# Antibody mutations at the surface of a toxin-antitoxin repressor

The target is a cytotoxic translational repressor of a toxin-antitoxin stability system from Desulfitobacteriaceae, possibly one domain of it: MNIVITTRAKKDLEKLDKATRNRVYLALEHFVAGQRVDIKKLRGSENYRIRVGECRVIIDISKQTVTVYTFRVLHSKEAYDK

The starting binder is an antibody Fv: VH: QVQLQESGAEVMKPGASVKISCKATGYTDNGYVMEWMKQRPGGGLEYIGEIHVSLGGTYYNEKFKGKATFTADTSSNTAYMQLSSLTSEDSAVYYCARNDLRGEYWGQGTTLTVSS VL: DIELTQSPATLSVTPGDSVSLSCRASQSVGKQPHWYQQKSHEPPRLLIKYVNQLESGIPSRFSGSGSGTDFTLSINSVETEDFGMYFCGQDGNGSFTFGGGTKLEIK

Backbone model:
């Protein structure tokens, strides 16, 4: 399984602190290896999100390629939602 | 056991570019984060940034944006850092390092001297 | 970014002395910092992570303590192999940053 990180996702990654970046990398490594991750399909979209603490990794899964579109950090108000 | 081998010392002219390599051996996992540090004469350490060698994600410390560029070749298990538009301020020892759940590993360092 | 200030800059001791090295953060860093040793012509080596967690293979004469903004690396009964540079570093808040170092040298 191939992973492509978009220009948008690279910029978002740069905004995360190092501890959060490391956790995101680990979650993506697990996903590529077929291991369990907190993944859900986004409502009204063909995209998925992988949850990593306060961060959501928004991805598209095509036949052979996973495209990482963006990393979204939940602010305090959103952190209380399920 | 993981070992990191960096490319040899470089002497460069101002304005040139250099590419430092860091080859990992003894590793059985498919992905890891390679970190890069700069150590100036006098001992000060600075974090340049990192690359995830298989995922391709990068982070650059703001101070090094436009100066450093990271790439990786998963088939040879080698990470690279290119430094562009060299000046005397770039003269330093450069380390690659891995710090993950499997342990901490450092390369031996690459000494870069930029002189006219 | 968080600034880490180490003191003293140089510490001259005789083998067998016990010493303490200071690292002060510009703001609270929680369960940071980490401590590194660097001997002449070698890369840094991690000694202690997360304030007080001794890394595997590091002698028990090394210990860490502190909270808030003030942190200490202690070496009980310095051995000749302990001379070199010591750095504190933090990677939990903002960018990865290091202190300026303390040189431990023979008196």
């Amino acid at each position: 399984m191939n992973i492509v990180i978009t220009t948008r996702a690279k910029k978002d990654l740069e905004k995360l602190d190092k501890a959060t970046r490391n956790r995101v990398y680990l979650a993506l490594e697990h996903f590529v290896a077929g291991q369990r991750v907190d993944i859900k399909k986004l409502r009204g979209s063909e995209n998925y999100r992988i949850r990593v603490g306060e961060c959501r990794v928004i991805i598209d899964i095509s036949k052979q390629t996973v495209t990482v579109y963006t990393f979204r950090v939940l602010h305090s108000k959103e952190a209380y939602d399920k | 056991q993981v070992q990191l081998q960096e490319s040899g010392a470089e002497v460069m002219k101002p304005g040139a570019s250099v590419k430092i390599s860091c080859k990992a051996t003894g590793y059985t996992d498919n992905g890891y984060v390679m970190e890069w540090m700069k150590q100036r004469p006098g001992g000060g350490l600075e974090y340049i940034g990192e690359i995830h060698v298989s995922l391709g994600g990068t982070y650059y410390n703001e101070k090094f944006k436009g100066k450093a560029t990271f790439t990786a070749d998963t088939s040879s298990n080698t990470a690279y850092m290119q430094l562009s538009s060299l000046t005397s301020e770039d003269s330093a020892v450069y380390y690659c390092a891995r710090n993950d759940l499997r342990g901490e590993y450092w390369g031996q360092g690459t000494t870069l001297t930029v002189s006219s | 970014d968080i600034e880490l200030t180490q003191s003293p800059a140089t510490l001259s001791v005789t083998p067998g002395d016990s010493v303490s090295l200071s690292c002060r953060a510009s703001q609270s860093v929680g369960k940071q910092p980490h401590w590194y040793q660097q001997k002449s012509h070698e890369p840094p080596r991690l000694l202690i992570k997360y304030v007080n967690q001794l890394e595997s293979g590091i002698p028990s004469r090394f210990s860490g303590s502190g909270s808030g903004t003030d942190f200490t690396l202690s070496i009980n009964s310095v051995e000749t192999e302990d001379f070199g540079m010591y750095f504190c570093g933090q990677d939990g808040n903002g960018s990865f940053t290091f202190g300026g170092g303390t040189k431990l040298e023979i008196k």

The site is mostly helical. Target Lys18 and Arg21 form salt bridges with heavy-chain Glu35 and Glu50 respectively, while target Ile3, Tyr25 and Leu28 offer nonpolar surface. Numbering runs sequentially along each chain, without an antibody numbering scheme. All structures and outcomes here are computed, not measured.

## The heavy-chain loops and CDR-L1

Q: Does heavy-chain Asn30Thr do anything to predicted binding?

A: Yes, it weakens it. Asn30, in CDR-H1, has no stable contact with the target, yet the threonine design cannot be placed reliably. The contacts do not explain the loss, and the starting design remains the running best.

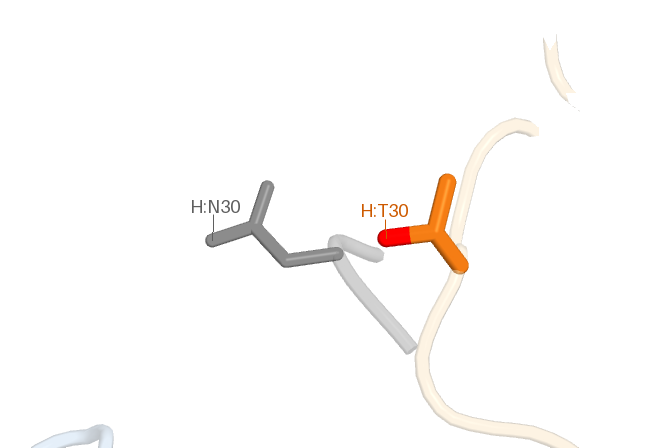
Heavy-chain Asn30Thr, with the old side chain gray and the new one orange; target residues, blue in these close-ups, are too distant to appear here. The close-ups each come from a single predicted structure, whose polar contacts are dashed; a bond that most other predictions lack is treated as absent in the text.

Q: Tell me whether heavy-chain Glu50Arg affects how the binder binds the target.

A: It seems to: predicted binding weakens sharply. Glu50, in CDR-H2, pairs with target Arg21, and with arginine no dependable binding mode emerges. Reversing the charge probably turns attraction into repulsion.

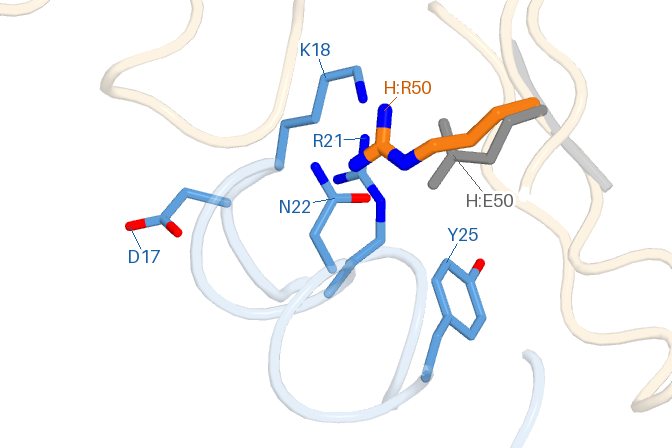
Heavy-chain Glu50Arg, overlaid on the earlier pose, with target Lys18, Arg21 and Tyr25.

Q: Is the heavy-chain Gly31Asn design a poorer binder than the running best?

A: Yes, it is predicted to be poorer. Gly31, in CDR-H1, only grazes target Glu29, and the asparagine design has an uncertain pose. The loop may need glycine's small size or backbone freedom.

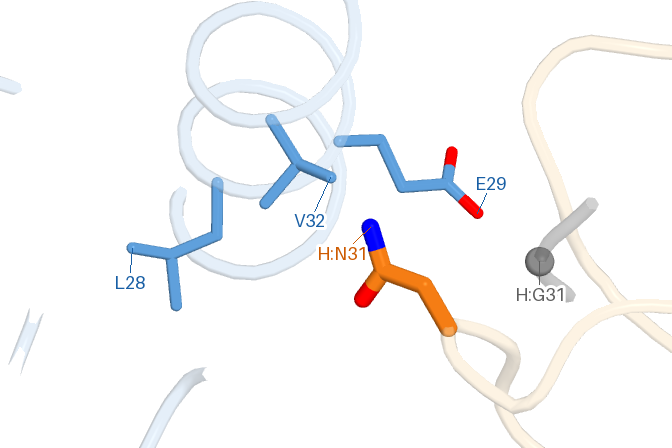
Heavy-chain Gly31Asn with target Leu28, Glu29 and Val32.

Q: In which direction does light-chain Gln32Asn push binding?

A: Upward, in the prediction, and this design becomes the running best. Gln32, in CDR-L1, makes no lasting contact, while the shorter asparagine brushes target Ala19. So faint a touch hardly explains the gain.

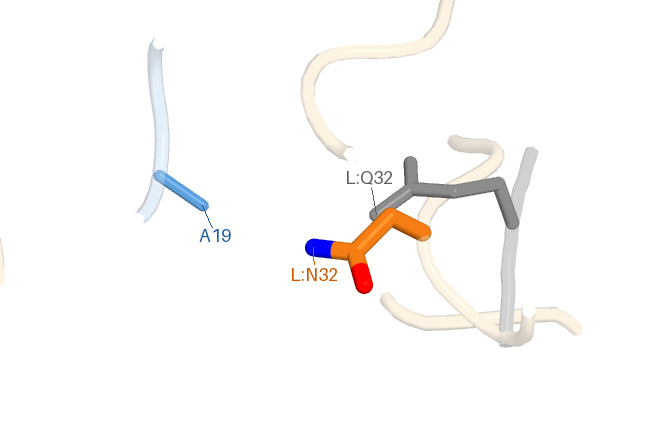
Light-chain Gln32Asn beside target Ala19, with the old binder overlaid on the new pose.

Q: Would you expect heavy-chain Gly57Tyr to destabilise the complex?

A: Yes, the modelled complex is greatly destabilised. Gly57, in CDR-H2, lightly touches target Leu13 and Tyr25, and tyrosine leaves the pose unresolved. Its ring or hydroxyl may fit poorly with the loop as it stands.

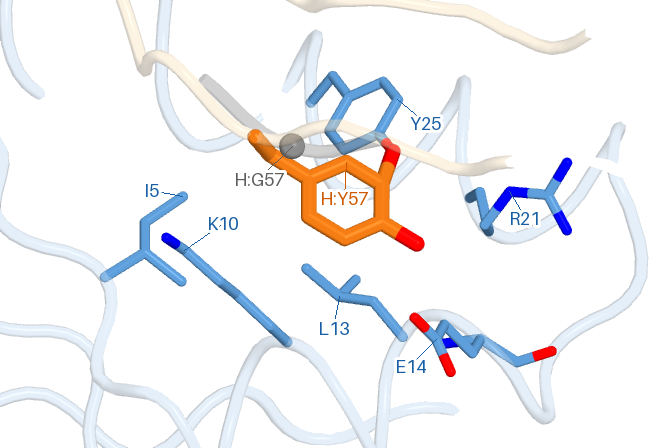
Heavy-chain Gly57Tyr with target Ile5, Leu13, Glu14 and Tyr25.

Q: What happens to binding in the heavy-chain Arg102Tyr design?

A: It is predicted to go down. Arg102, in CDR-H3, forms a salt bridge with target Glu29, whereas tyrosine finds no consistent partner. Losing that charge pair is the likely cost.

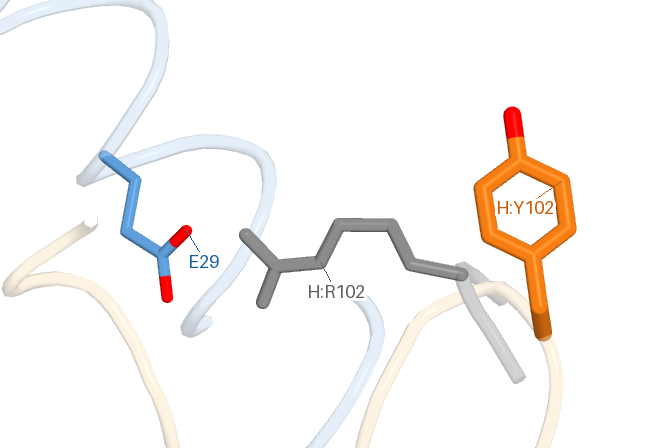
Heavy-chain Arg102Tyr with target Glu29.

## The tip of CDR-H2

Q: Does heavy-chain Leu55Pro + Gly57Phe do anything to predicted binding?

A: Yes, it strengthens it, and both mutations join the running best. Leu55 rests on target Ile3, Tyr25 and Leu28, while proline sits on the strand residues Ile3 and Ile5. Phe57 reaches much further than glycine, covering target Ile5, Lys10, Leu13, Glu14 and Arg21.

Elsewhere in the heavy chain, Tyr47 gains a hydrogen bond to target Arg21, Glu50 gains a salt bridge with target Lys18, and His52 trades target Glu29 for Arg21. Broader nonpolar packing plausibly helps, but neither mutation can be credited alone. The earlier tyrosine at 57 differs both in its hydroxyl and in having Leu55 nearby.

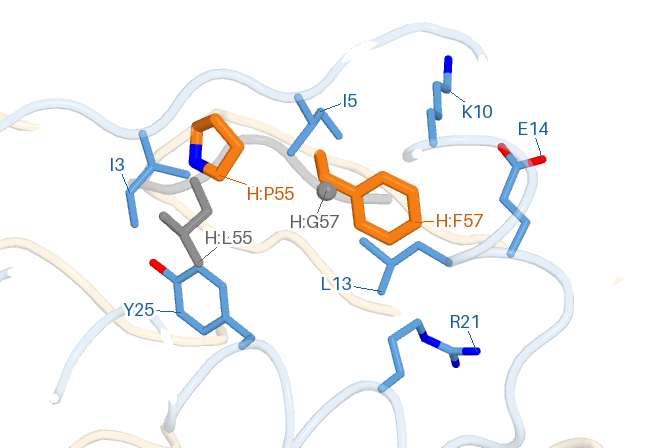
Heavy-chain Leu55Pro + Gly57Phe with target Ile3, Ile5, Lys10, Leu13, Glu14 and Arg21.

Q: Tell me whether heavy-chain Phe57Arg affects how the binder binds the target.

A: It appears to: modelled binding falls steeply. Phenylalanine's broad contact gives way to an unreliable pose. Arginine probably suits neither the greasy target Ile5 and Leu13 nor the positive Lys10 and Arg21.

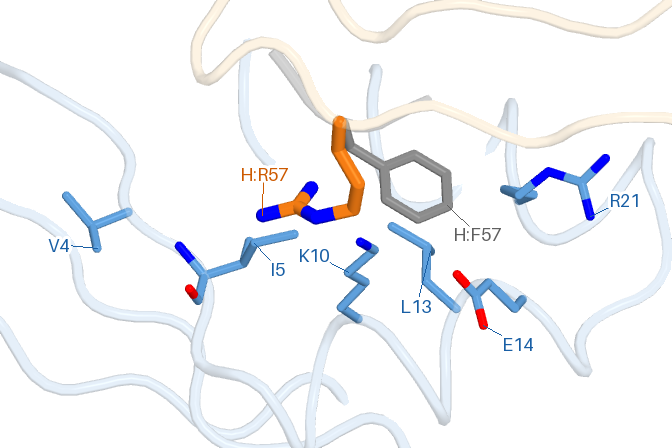
Heavy-chain Phe57Arg, overlaid on the earlier pose, with target Ile5, Lys10, Leu13 and Arg21.

Q: Is the heavy-chain Phe57His design a poorer binder than the running best?

A: Yes, far poorer by prediction, with no settled pose. Histidine keeps a ring, but a smaller, more polar one. The patch around target Leu13 seems to favor hydrophobic bulk over aromaticity alone.

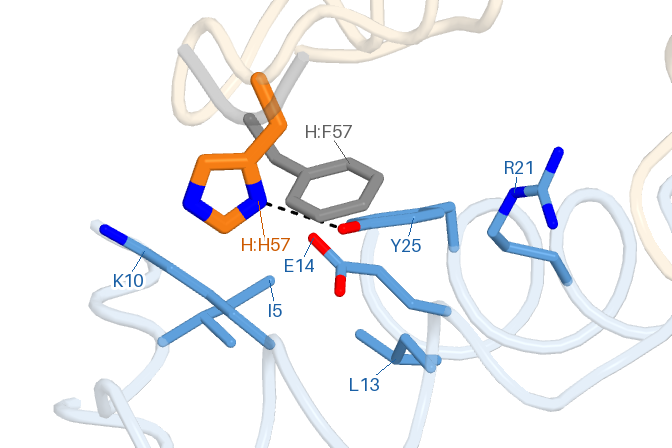
Heavy-chain Phe57His with target Ile5, Leu13 and Tyr25.

## The flanks of CDR-H2 and neighboring loops

Q: In which direction does heavy-chain His52Met + light-chain Asn32Asp push binding?

A: Downward, as computed, and the antibody docks differently. His52 lies against target Arg21 and Tyr25, but methionine meets target Ile39. Light-chain position 32 exchanges its faint touch on target Ala19 for a salt bridge with target Arg56. These new contacts apparently do not repay leaving the old arrangement, and either mutation could be responsible.

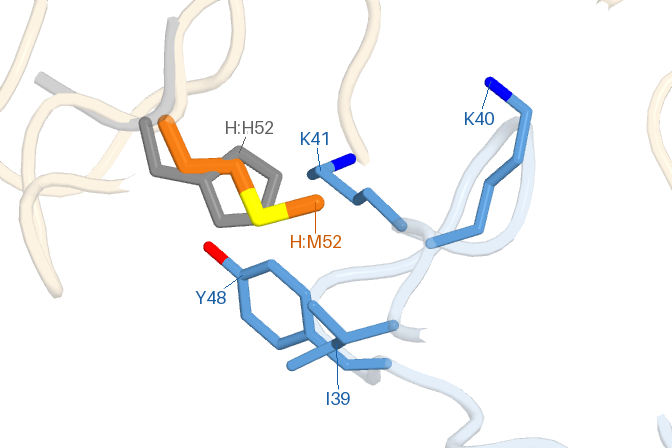
Heavy-chain His52Met with target Ile39, Lys40, Lys41 and Tyr48, the old binder overlaid on the new pose.

Q: Would you expect heavy-chain Tyr32Ile + Tyr59Phe to destabilise the complex?

A: Yes, severe destabilisation is predicted. Tyr32, in CDR-H1, makes a backbone hydrogen bond with target Tyr25, and Tyr59, in CDR-H2, lies against target Glu14 and Arg21. The double mutant has no trustworthy pose, and the effects of losing one ring and the other's hydroxyl cannot be separated.

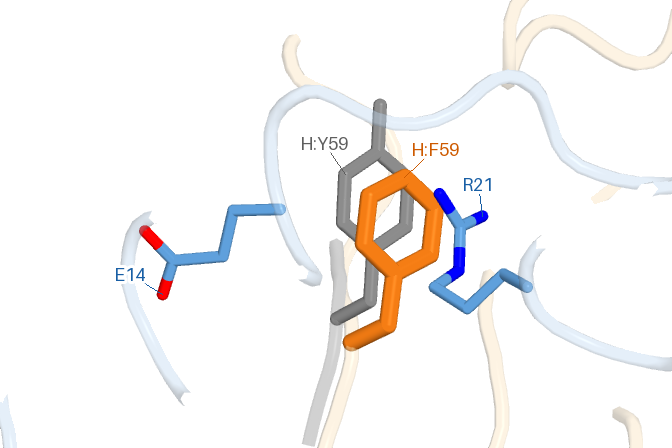
Heavy-chain Tyr59Phe, overlaid on the earlier pose, with target Glu14 and Arg21.

Q: What happens to binding in the heavy-chain Tyr59Leu design?

A: It is expected to drop heavily, and the pose becomes uncertain. Tyrosine offers target Glu14 and Arg21 a flat face with a polar tip, which probably suits these long charged side chains better than branched leucine does.

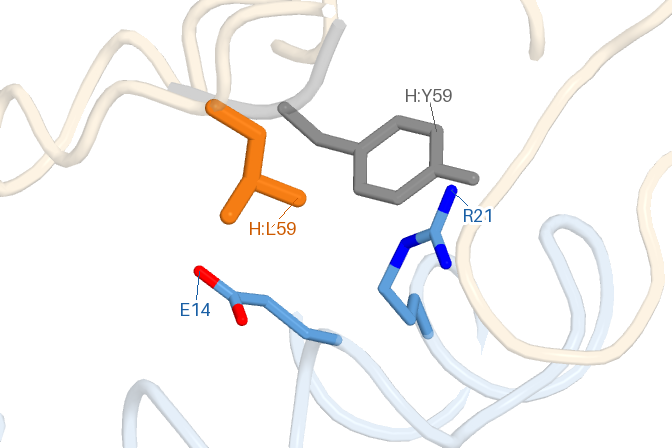
Heavy-chain Tyr59Leu with target Glu14 and Arg21.

Q: Does heavy-chain Gly31Asn do anything to predicted binding in the present running best?

A: Yes, it weakens it greatly. Glycine skims target Tyr25 and Glu29, and asparagine adds only glancing contacts with target Met1, Ile3 and Val32. Heavy-chain Ser54 and Pro55 gain contacts on the target strand, but heavy-chain His52 loses target Arg21, and heavy-chain Asp29 comes close to the like-charged target Glu29. The added side chain may nudge the loop into a less favorable position.

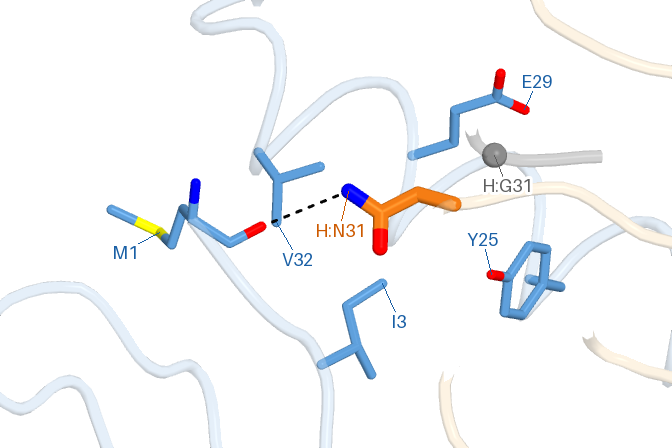
Heavy-chain Gly31Asn with target Met1, Ile3, Tyr25, Glu29 and Val32.

Q: Tell me whether heavy-chain Tyr59Met affects how the binder binds the target.

A: It seems to: computed binding is much weaker, with no clear pose. Flexible methionine apparently cannot replace tyrosine against target Glu14 and Arg21. Every replacement tried here lacks the hydroxyl, so its role is hard to distinguish from the ring's.

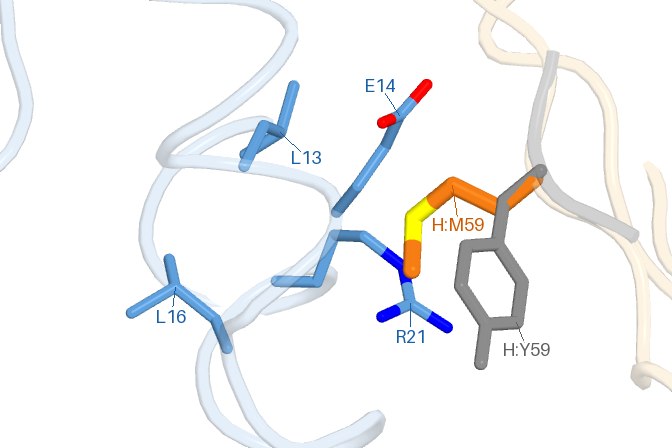
Heavy-chain Tyr59Met, overlaid on the earlier pose, with target Leu13, Glu14, Leu16 and Arg21.

Q: Is the heavy-chain Glu50Asp design a poorer binder than the running best?

A: Yes, it is predicted to be much poorer. Glu50 now bridges both target Lys18 and Arg21, while the aspartate design has no convincing pose. Aspartate keeps the charge but is one carbon shorter, so reach probably matters too.

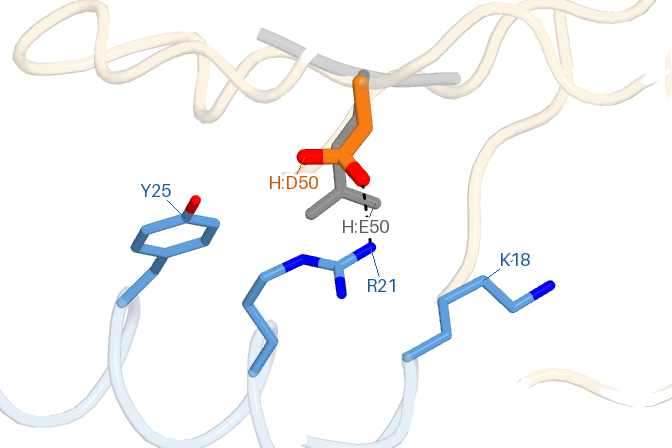
Heavy-chain Glu50Asp with target Lys18, Arg21 and Tyr25.

## Around target Tyr25

Q: In which direction does heavy-chain His52Tyr push binding?

A: Upward, according to the model, making this the running best. Histidine contacts target Arg21 and Tyr25, whereas tyrosine spans target Ile5, Tyr25 and Glu29 and hydrogen-bonds to Glu29. Heavy-chain Glu50 and Phe57 also close in on target Tyr25, Glu50 with a hydrogen bond.

In exchange, Phe57 gives up target Ile5 and Arg21, and heavy-chain Ser54 loses a backbone hydrogen bond with target Tyr25. The longer ring with its polar tip seems well matched to a spot that is part nonpolar and part acidic.

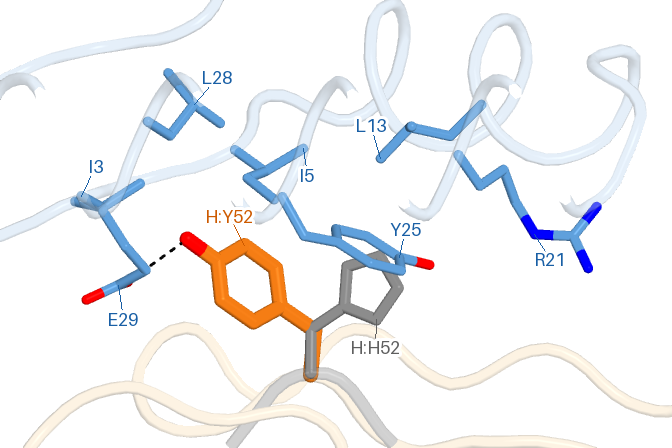
Heavy-chain His52Tyr with target Ile5, Arg21, Tyr25 and Glu29.

Q: Would you expect heavy-chain Pro55Leu + Asn99Gly to destabilise the complex?

A: Yes, strongly in the prediction, and the pose shifts. Proline's packing against target Ile3 and Ile5 becomes leucine's loose contact with Ile3, Tyr25, Leu28 and Glu29. In CDR-H3, Asn99 has no regular partner, and glycine just reaches target Lys18 and Asn22.

Heavy-chain Phe57 moves from target Lys10 toward the strand, and heavy-chain Tyr52 loses target Ile5. Both mutations could loosen their loops, so the cause remains open.

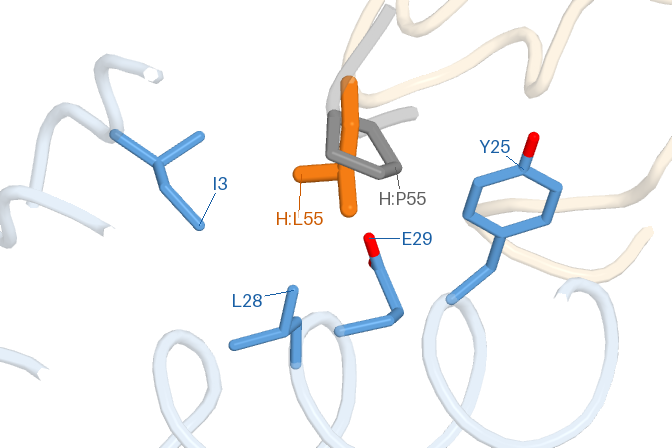
Heavy-chain Pro55Leu with target Ile3, Tyr25, Leu28 and Glu29, the old binder overlaid on the new pose.

Q: What happens to binding in the heavy-chain Val33Thr design?

A: Predicted binding goes down a long way. Both side chains sit against target Tyr25 from CDR-H1, but with threonine, heavy-chain Glu50 loses its packing and hydrogen bond there. Heavy-chain Tyr52 also leaves target Ile5 for Arg21 and Asn22. Swapping a methyl for a hydroxyl seems to unsettle the network around target Tyr25.

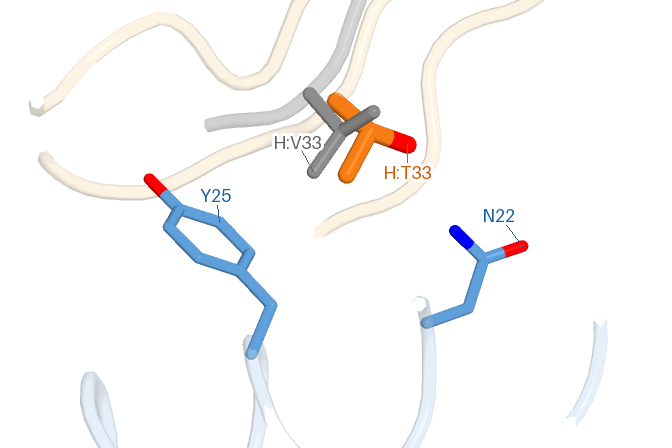
Heavy-chain Val33Thr with target Asn22 and Tyr25.

## What the target wants

The best design carries heavy-chain His52Tyr + Leu55Pro + Gly57Phe and light-chain Gln32Asn. It is predicted to bind far better than the starting design, with a confidently modelled interface.

Its sequence is: VH: QVQLQESGAEVMKPGASVKISCKATGYTDNGYVMEWMKQRPGGGLEYIGEIYVSPGFTYYNEKFKGKATFTADTSSNTAYMQLSSLTSEDSAVYYCARNDLRGEYWGQGTTLTVSS VL: DIELTQSPATLSVTPGDSVSLSCRASQSVGKNPHWYQQKSHEPPRLLIKYVNQLESGIPSRFSGSGSGTDFTLSINSVETEDFGMYFCGQDGNGSFTFGGGTKLEIK

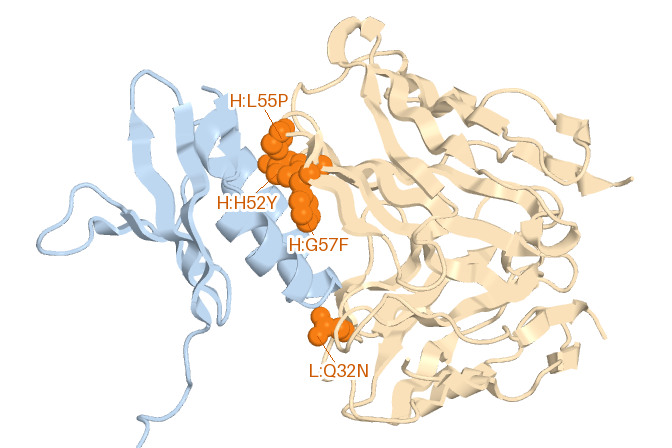
The final complex, with the target pale blue, the binder pale orange and the side chains that differ from the start as orange spheres.

The predictions favor an acidic, aromatic setting for target Lys18 and Arg21. Heavy-chain Glu50 pairs with both and seems to need glutamate's length as well as its charge. Heavy-chain Glu35 and Tyr47 and light-chain Asp91 and Phe96 also surround Lys18, though they are untested by mutation. Heavy-chain Tyr59 is the preferred cover for target Glu14 and Arg21.

Toward the strand, they favor nonpolar packing, with heavy-chain Pro55 on target Ile3 and Ile5 paired with Phe57 on target Lys10, Leu13, Glu14 and Tyr25. Target Tyr25 is best served by heavy-chain Val33 and Tyr52, the latter also bonding to target Glu29. At the edges, heavy-chain Asn30, Gly31 and Arg102 and light-chain Asn32 are preferred, although none is a main contact in the final model.

In the heavy chain, the predictions argue against a shorter or positive residue at 50, polar substitutes for Val33 or Phe57, aliphatic substitutes for Tyr59, and asparagine at 31.